Side-chain recognition at the surface of a PIN domain

The target is a PIN domain-containing protein from Micromonospora, or possibly one domain of it.

Target sequence: MTAEPQPPVRLILDRSALLGYAVLRTVHVGEPVHEVIEDGVRFGVPVVAAAEALNLATGKDLALLHRLLALPSCALLPERAQDLPELTFWQRRTRRFDLAAAAVAGLTHDAAVLTGEGPGYSDGIPLIHFPG

The binder is a 66-residue minibinder that starts as: LEEFLAKMDPETRAEAERRIKKFKEKYKGDEKAEEENKKKFIAEVTSKLSPKNRRYFPYLVNEYFP

Predicted complex (target, then binder):
């Protein structure tokens, strides 16, 4: 078999992190993303988080967001039917589907969620906080 | 959800639940101290779990701390 294994997802970016990168251009998101790229691993983005961030960003910010999402290090993570019980569990607690998707992604990949909305998550979800 | 949690190693799940119960008893009646120490407790237990079992621990925690 000559198929190459994909690098692991080591960091999850939620909607706030995507906007932190593309709109705020904060080093608190940019540096972790750069480290993922340099380490040859991937960052994961739930599809719902990407869709919402793309809807909020405009102009140059939108162009930058498209470039981020197009990076080889970016893994777009679809919400899957098999994850329905977990998504339901976390949506109930967070009251936001995008946070629930990020929580499930983080737990599935054993990766922390980089977020500017840390208080929106339940205890036990591994988070890296940045000032949103 | 119980079908999902049934995938956790049963002995590991029982130990994790025992630790959660012990933590709750330690801080019984002291809601502020419980809040101040919960994140450290979660991190400590998580660090002792294999990667396979870590996935399930936040679900157990959130069933005991609604």
């Amino acid at each position: 078999m000559t198929a190459e294994p994909q690098p692991p997802v080591r960091l999850i970016l939620d909607r706030s992190a995507l906007l932190g990168y593309a709109v705020l251009r904060t080093v608190h998101v940019g540096e972790p993303v750069h480290e993922v790229i340099e380490d040859g691993v991937r960052f994961g983005v739930p599809v719902v988080a990407a869709a919402e961030a793309l809807n909020l960003a405009t102009g140059k910010d939108l162009a930058l967001l498209h470039r981020l999402l197009a990076l080889p290090s970016c893994a777009l993570l679809p919400e899957r039917a098999q994850d329905l019980p977990e998504l339901t569990f976390w949506q109930r607690r967070t009251r936001r589907f995008d946070l629930a998707a990020a929580a499930v992604a983080g737990l599935t990949h054993d990766a922390a969620v980089l977020t500017g909305e840390g208080p929106g998550y339940s205890d036990g979800i591994p988070l890296i906080h940045f000032p949103g | 959800l119980e079908e999902f949690l049934a995938k956790m190693d049963p002995e590991t799940r029982a130990e994790a639940e025992r630790r959660i119960k012990k933590f709750k008893e330690k801080y019984k009646g002291d809601e502020k101290a419980e809040e101040e120490n919960k994140k450290k407790f979660i991190a400590e237990v998580t660090s002792k779990l294999s990667p396979k079992n870590r996935r399930y621990f936040p679900y157990l925690v959130n069933e005991y701390f609604p």

The target's site combines a helical, largely nonpolar patch (Pro85, Phe89, Trp90, Leu107) with acidic residues (Asp83, Glu86, Asp110, Asp123), Arg93, Thr108 and a loop running from Ser122 to Pro126. All structures and binding changes here are computer predictions, not laboratory measurements. Each candidate is made from, and compared with, the best design so far, called the incumbent. Replacements are always in the binder.

1. Pro58→Leu alters a helix 4 residue that rests against the target's Trp90, Leu107 and Gly124. The candidate is predicted to bind far more weakly and is dropped. It has no reliable docked structure, but leucine may be too large for this space.

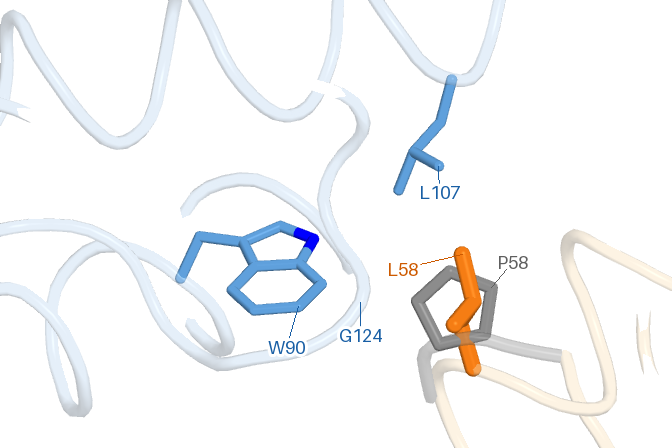
Pro58→Leu beside the target's Trp90, Leu107 and Gly124, with the old side chain gray, the new one orange and target residues blue. Throughout, dashed lines are the polar contacts of just the one model drawn; the discussion ignores those that don't recur across predictions.

2. Leu1→Ile, Lys39→Phe and Pro58→Glu change contacts with the target's Phe89, Asp123 (only grazed) and the Trp90 pocket, respectively. Predicted affinity decreases sharply, and the incumbent stays. No dependable complex emerges. Burying a carboxylate at position 58 could be costly, though no replacement is isolated.

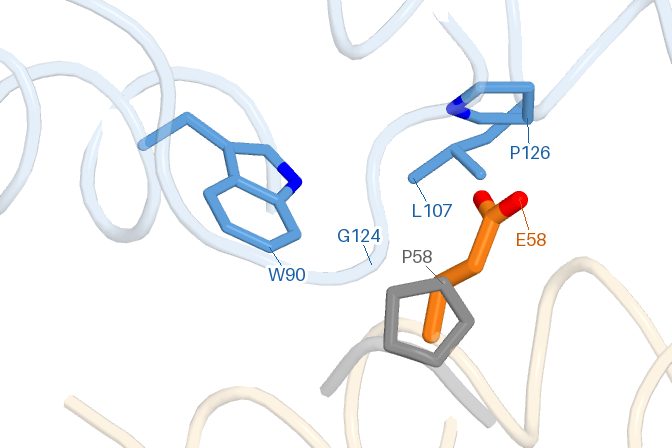
Pro58→Glu, overlaid on the earlier design's pose, with the target's Trp90, Leu107, Gly124 and Pro126.

3. Lys39→Gln replaces a helix 3 lysine that just reaches the target's Asp123. This is predicted to boost binding, and the candidate becomes the incumbent. Gln39 hydrogen-bonds to Asp123, while the binder's Phe4 gains packing against Pro85 and Phe89. The new bond may help, although the benefit could lie in the wider adjustment.

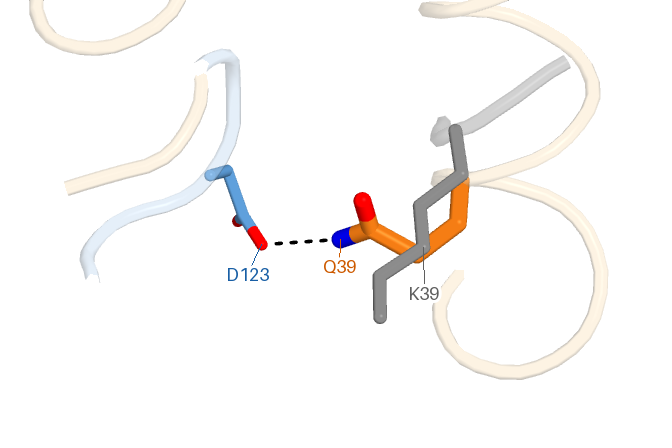
Lys39→Gln next to the target's Asp123.

4. Ile42→His changes a helix 3 residue lying against the target's Asp123. Binding is predicted to diminish greatly, so isoleucine remains. Histidine touches Asp123 and Gly124, but the binder's Lys38 loses its salt bridge and Phe4 loses its newly gained packing. The polar ring seems to displace neighboring contacts.

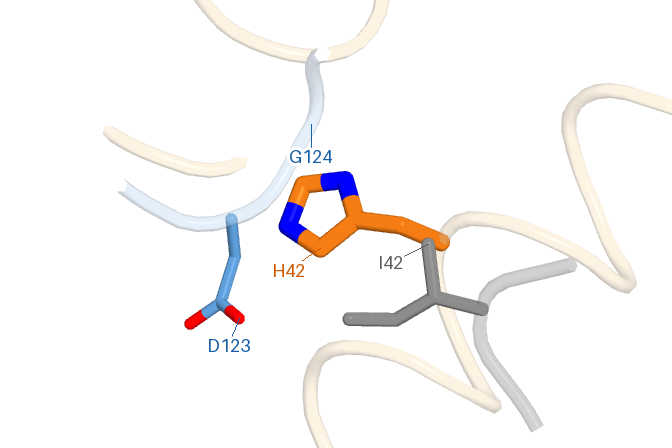
Ile42→His with the target's Asp123 and Gly124.

5. Leu1→Phe and Ile42→Glu, at contacts with the target's Phe89 and Asp123, accompany Arg55→His in helix 4. Arg55 pairs with Glu86 and lies against Leu107 and Thr108. The candidate is predicted to bind much more weakly and is discarded. Its placement is uncertain, but an acid near Asp123 and a lost positive charge near Glu86 are both plausible liabilities.

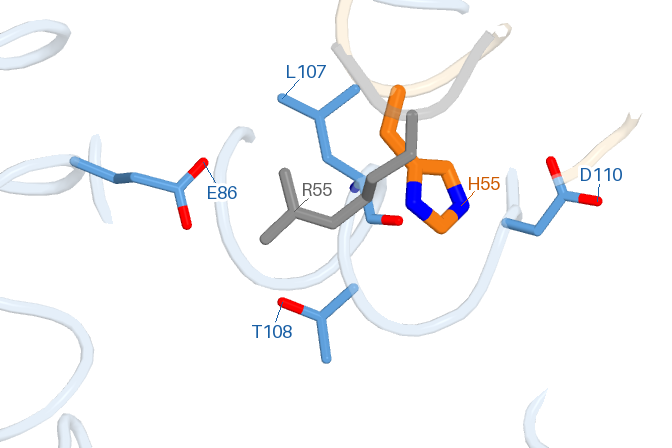
Arg55→His, overlaid on the earlier design's pose, with the target's Glu86, Leu107, Thr108 and Asp110.

6. Lys38→Arg exchanges a helix 3 residue that packs and forms a salt bridge with the target's Asp123. Predicted affinity is essentially unchanged, and lysine stays. Arginine preserves the bridge, suggesting that either positive side chain serves.

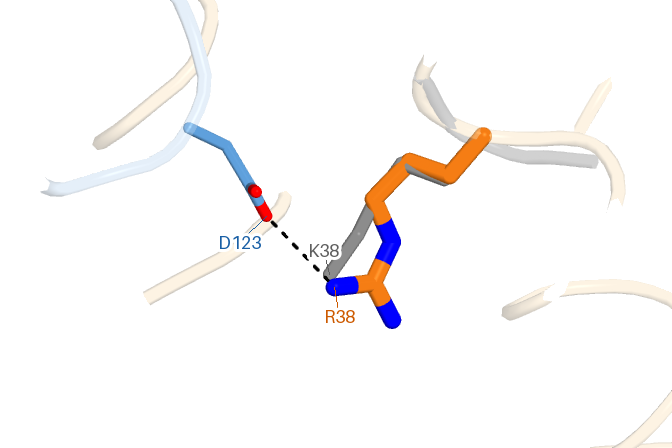
Lys38→Arg beside the target's Asp123.

7. Tyr56→Phe removes a hydroxyl from a helix 4 residue that only brushes the target's Glu86. Predicted affinity decreases steeply, so tyrosine is retained. Phe56 makes no persistent target contact, the binder's Arg54 loses its bridge to Asp110, and Phe4 slips off Pro85 and Phe89. The effect appears indirect, since tyrosine's own contact hardly explains it.

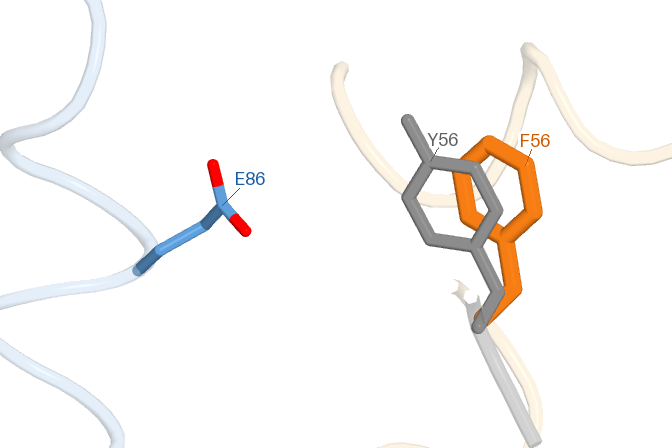
Tyr56→Phe near the target's Glu86.

8. Phe4→Lys, Arg55→Ala and Asn62→Val come together. In helix 1, Phe4 covers the target's Pro85, Glu86 and Phe89; Arg55 bridges to Glu86; and Asn62, in helix 4, meets Phe89, Trp90 and the Asp123 backbone. The set is predicted to diminish binding and is rejected. Lys4 pairs with Glu86, but Ala55 scarcely reaches Leu107, Val62 only packs, and the binder's Tyr59 loses Glu86. The new salt bridge apparently cannot cover the combined losses.

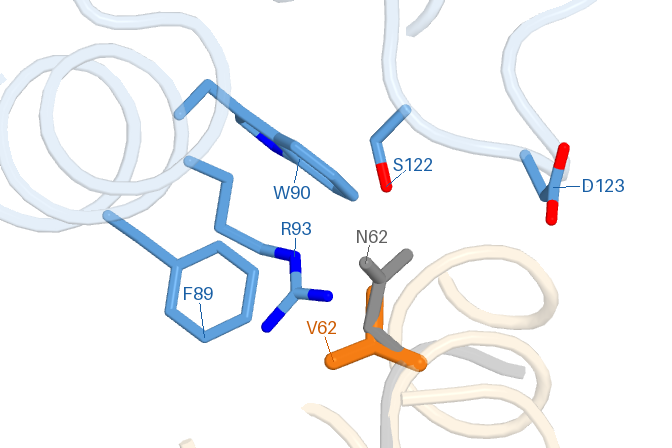
Asn62→Val with the target's Phe89, Trp90, Arg93, Ser122 and Asp123.

9. Thr46→Arg lengthens a helix 3 residue with no lasting target contact. The candidate is predicted to bind more tightly and takes over as incumbent. Arg46 hydrogen-bonds to the target's Gly124 backbone and leans on Pro126. Its reach probably extends the interface enough to offset the loss of the bond between the binder's Asn62 and Asp123.

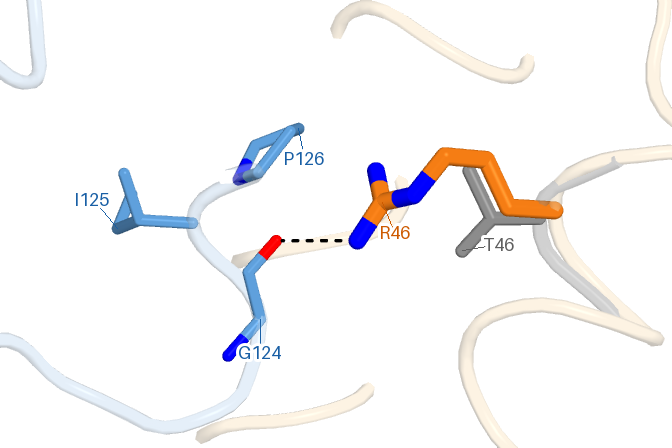
Thr46→Arg beside the target's Gly124, Ile125 and Pro126.

10. Leu1→Tyr, Lys38→Arg and Arg54→Tyr alter the partners of the target's Phe89, Asp123 and Asp110, respectively. Predicted affinity decreases greatly, and none is kept. No convincing arrangement is found. Because Arg38 was tolerated earlier, suspicion falls on the bulkier terminus or the removal of helix 4's salt bridge to Asp110.

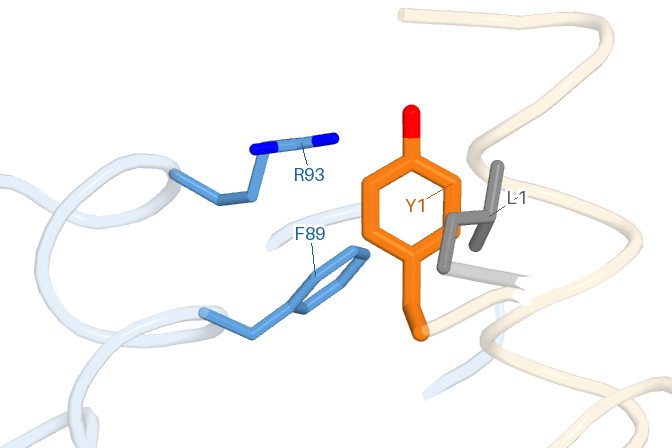
Leu1→Tyr with the target's Phe89 and Arg93.

11. Asn62→Gln extends an amide that now rests on the target's Phe89 and Arg93. Predicted binding stays about level, leaving the incumbent in place. Gln62 packs against Phe89 and Trp90 and restores the Asp123 backbone bond, while the binder's Ile42 loses contact with Asp123. Gains and losses may cancel.

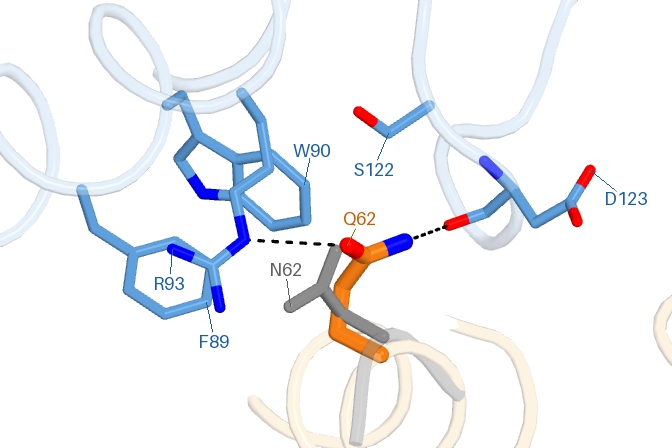
Asn62→Gln among the target's Phe89, Trp90, Arg93, Ser122 and Asp123.

12. Leu1→Met, Pro58→Ala and Asn62→Gln revisit the contacts with the target's Phe89, Trp90 pocket and Arg93. Predicted affinity increases, and all pass into the new incumbent. Met1 and Ala58 keep their predecessors' partners, and Gln62 hydrogen-bonds to both Arg93 and the Asp123 backbone. Alanine is small and favors helices, which may suit this spot. Gln62 alone made no clear difference, so the gain likely requires at least one companion.

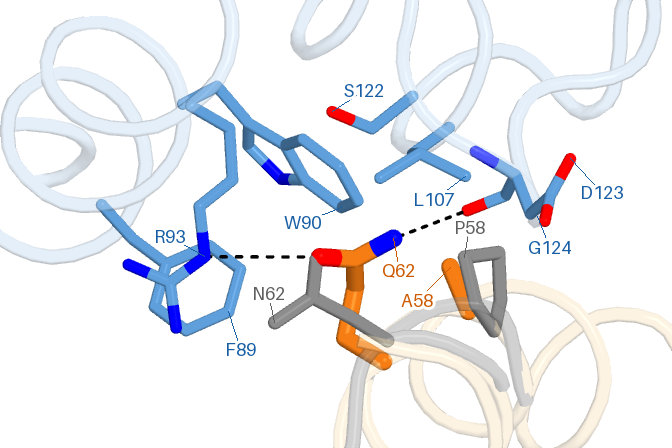
Asn62→Gln and Pro58→Ala with the target's Phe89, Trp90, Arg93, Leu107, Ser122, Asp123 and Gly124.

13. Pro51→Asn, Arg54→His and Ala58→Ser all lie in helix 4. Pro51 grazes the target's Asp110, Arg54 forms a salt bridge with it, and Ala58 occupies the Trp90 pocket. The candidate is predicted to bind far more weakly and is set aside. His54 offers a hydrogen bond in place of the bridge, and Ser58 bonds to the Gly124 backbone but leaves Trp90. Either exchange could be responsible, and Asn51 is not excluded.

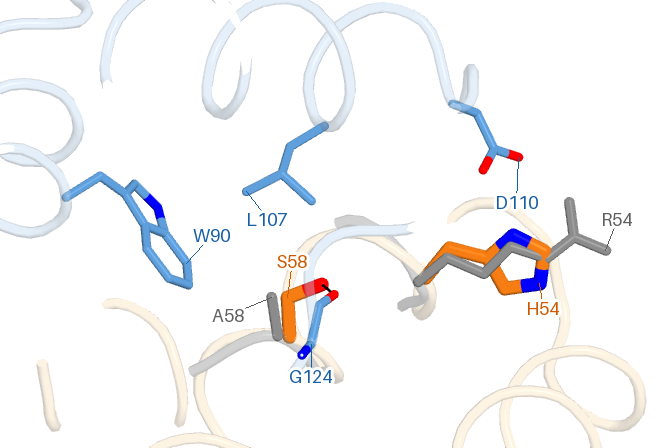
Ala58→Ser and Arg54→His with the target's Trp90, Leu107, Asp110 and Gly124.

14. Lys38→Glu reverses the charge paired with the target's Asp123. The reversal is predicted to diminish binding, so lysine remains. Glu38 puts one carboxylate near another. Given the tolerance of arginine, charge seems to matter more than exact shape here.

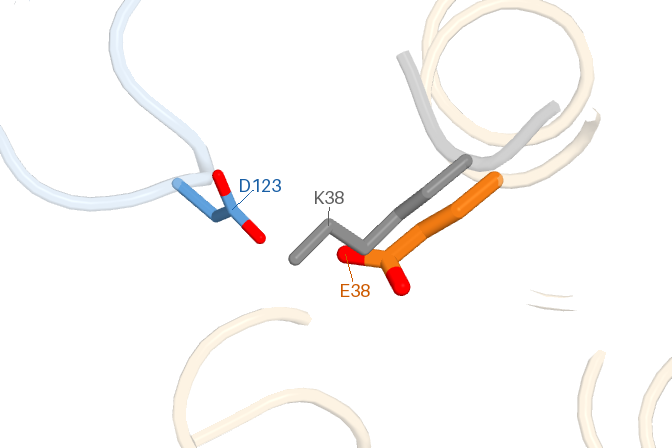
Lys38→Glu near the target's Asp123.

15. Phe65→Leu shrinks a residue in the binder's closing loop that is in marginal contact with the target's Asp123. Predicted affinity decreases, and the incumbent holds. Leucine's contact is equally faint, though the binder's Glu35 moves near the like-charged Asp123. The contacts give no firm explanation.

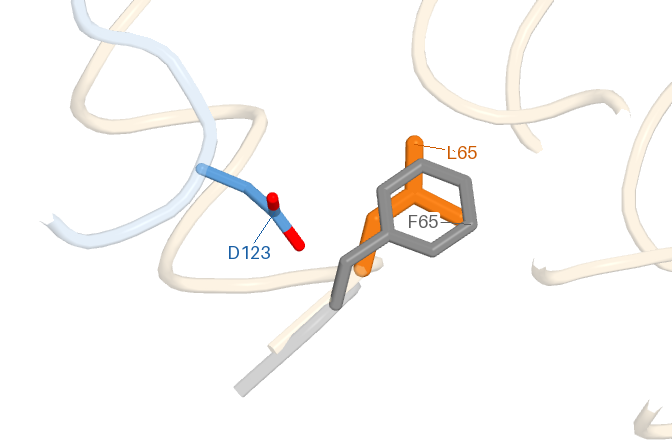
Phe65→Leu near the target's Asp123.

16. Ala6→Lys and Arg13→Tyr, in helices 1 and 2 and without stable target contacts, join Gln39→Lys, which replaces a hydrogen-bond partner of the target's Asp123. Predicted affinity hardly moves, and the incumbent stands. Lys39 only skims Asp123 and His129, while the binder's Gln62 switches its backbone bond with Asp123 for a bond to Ser122. Glutamine's earlier advantage may depend on context, or the other replacements may compensate.

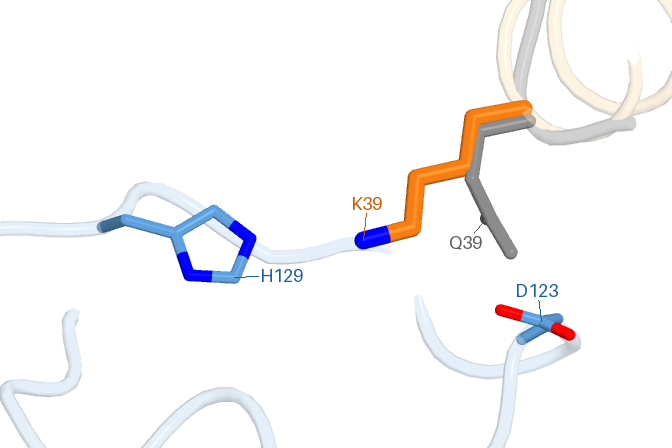
Gln39→Lys with the target's Asp123 and His129.

The best design is candidate 12, which carries Leu1→Met, Lys39→Gln, Thr46→Arg, Pro58→Ala and Asn62→Gln. It is predicted to bind far more tightly than the starting design, with a confidently modelled interface.

Final sequence: MEEFLAKMDPETRAEAERRIKKFKEKYKGDEKAEEENKQKFIAEVRSKLSPKNRRYFAYLVQEYFP

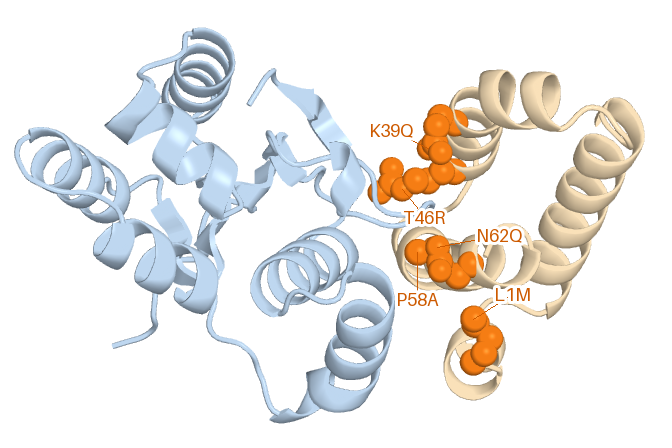
The final complex, with the target pale blue, the binder pale orange and side chains that differ from the start as orange spheres.

The predictions favor nonpolar cover for the target's Phe89 and Trp90 patch, supplied by the binder's Met1, Phe4 and a small residue such as alanine at position 58. The binder's Tyr59, never varied, packs here too and hydrogen-bonds to Glu86 and Trp90, while Gln62 links Arg93 and the Asp123 backbone.

Around this patch, the target's acids are best met by positive side chains: lysine or arginine at binder position 38 for Asp123, Arg55 for Asp83 and Glu86, and Arg54 and Arg46 for Asp110, the latter also resting on Pro126. Gln39 adds a hydrogen bond to Asp123 but may be dispensable.

The predictions disfavor leucine at position 58, histidine at 42 and a negative charge at 38. Polar residues at 58, aromatics at 1 and removal of Arg54 or Arg55 also fare poorly, though only in combinations. The binder's Tyr56 and Phe65 are worth preserving despite their slight contact with the target.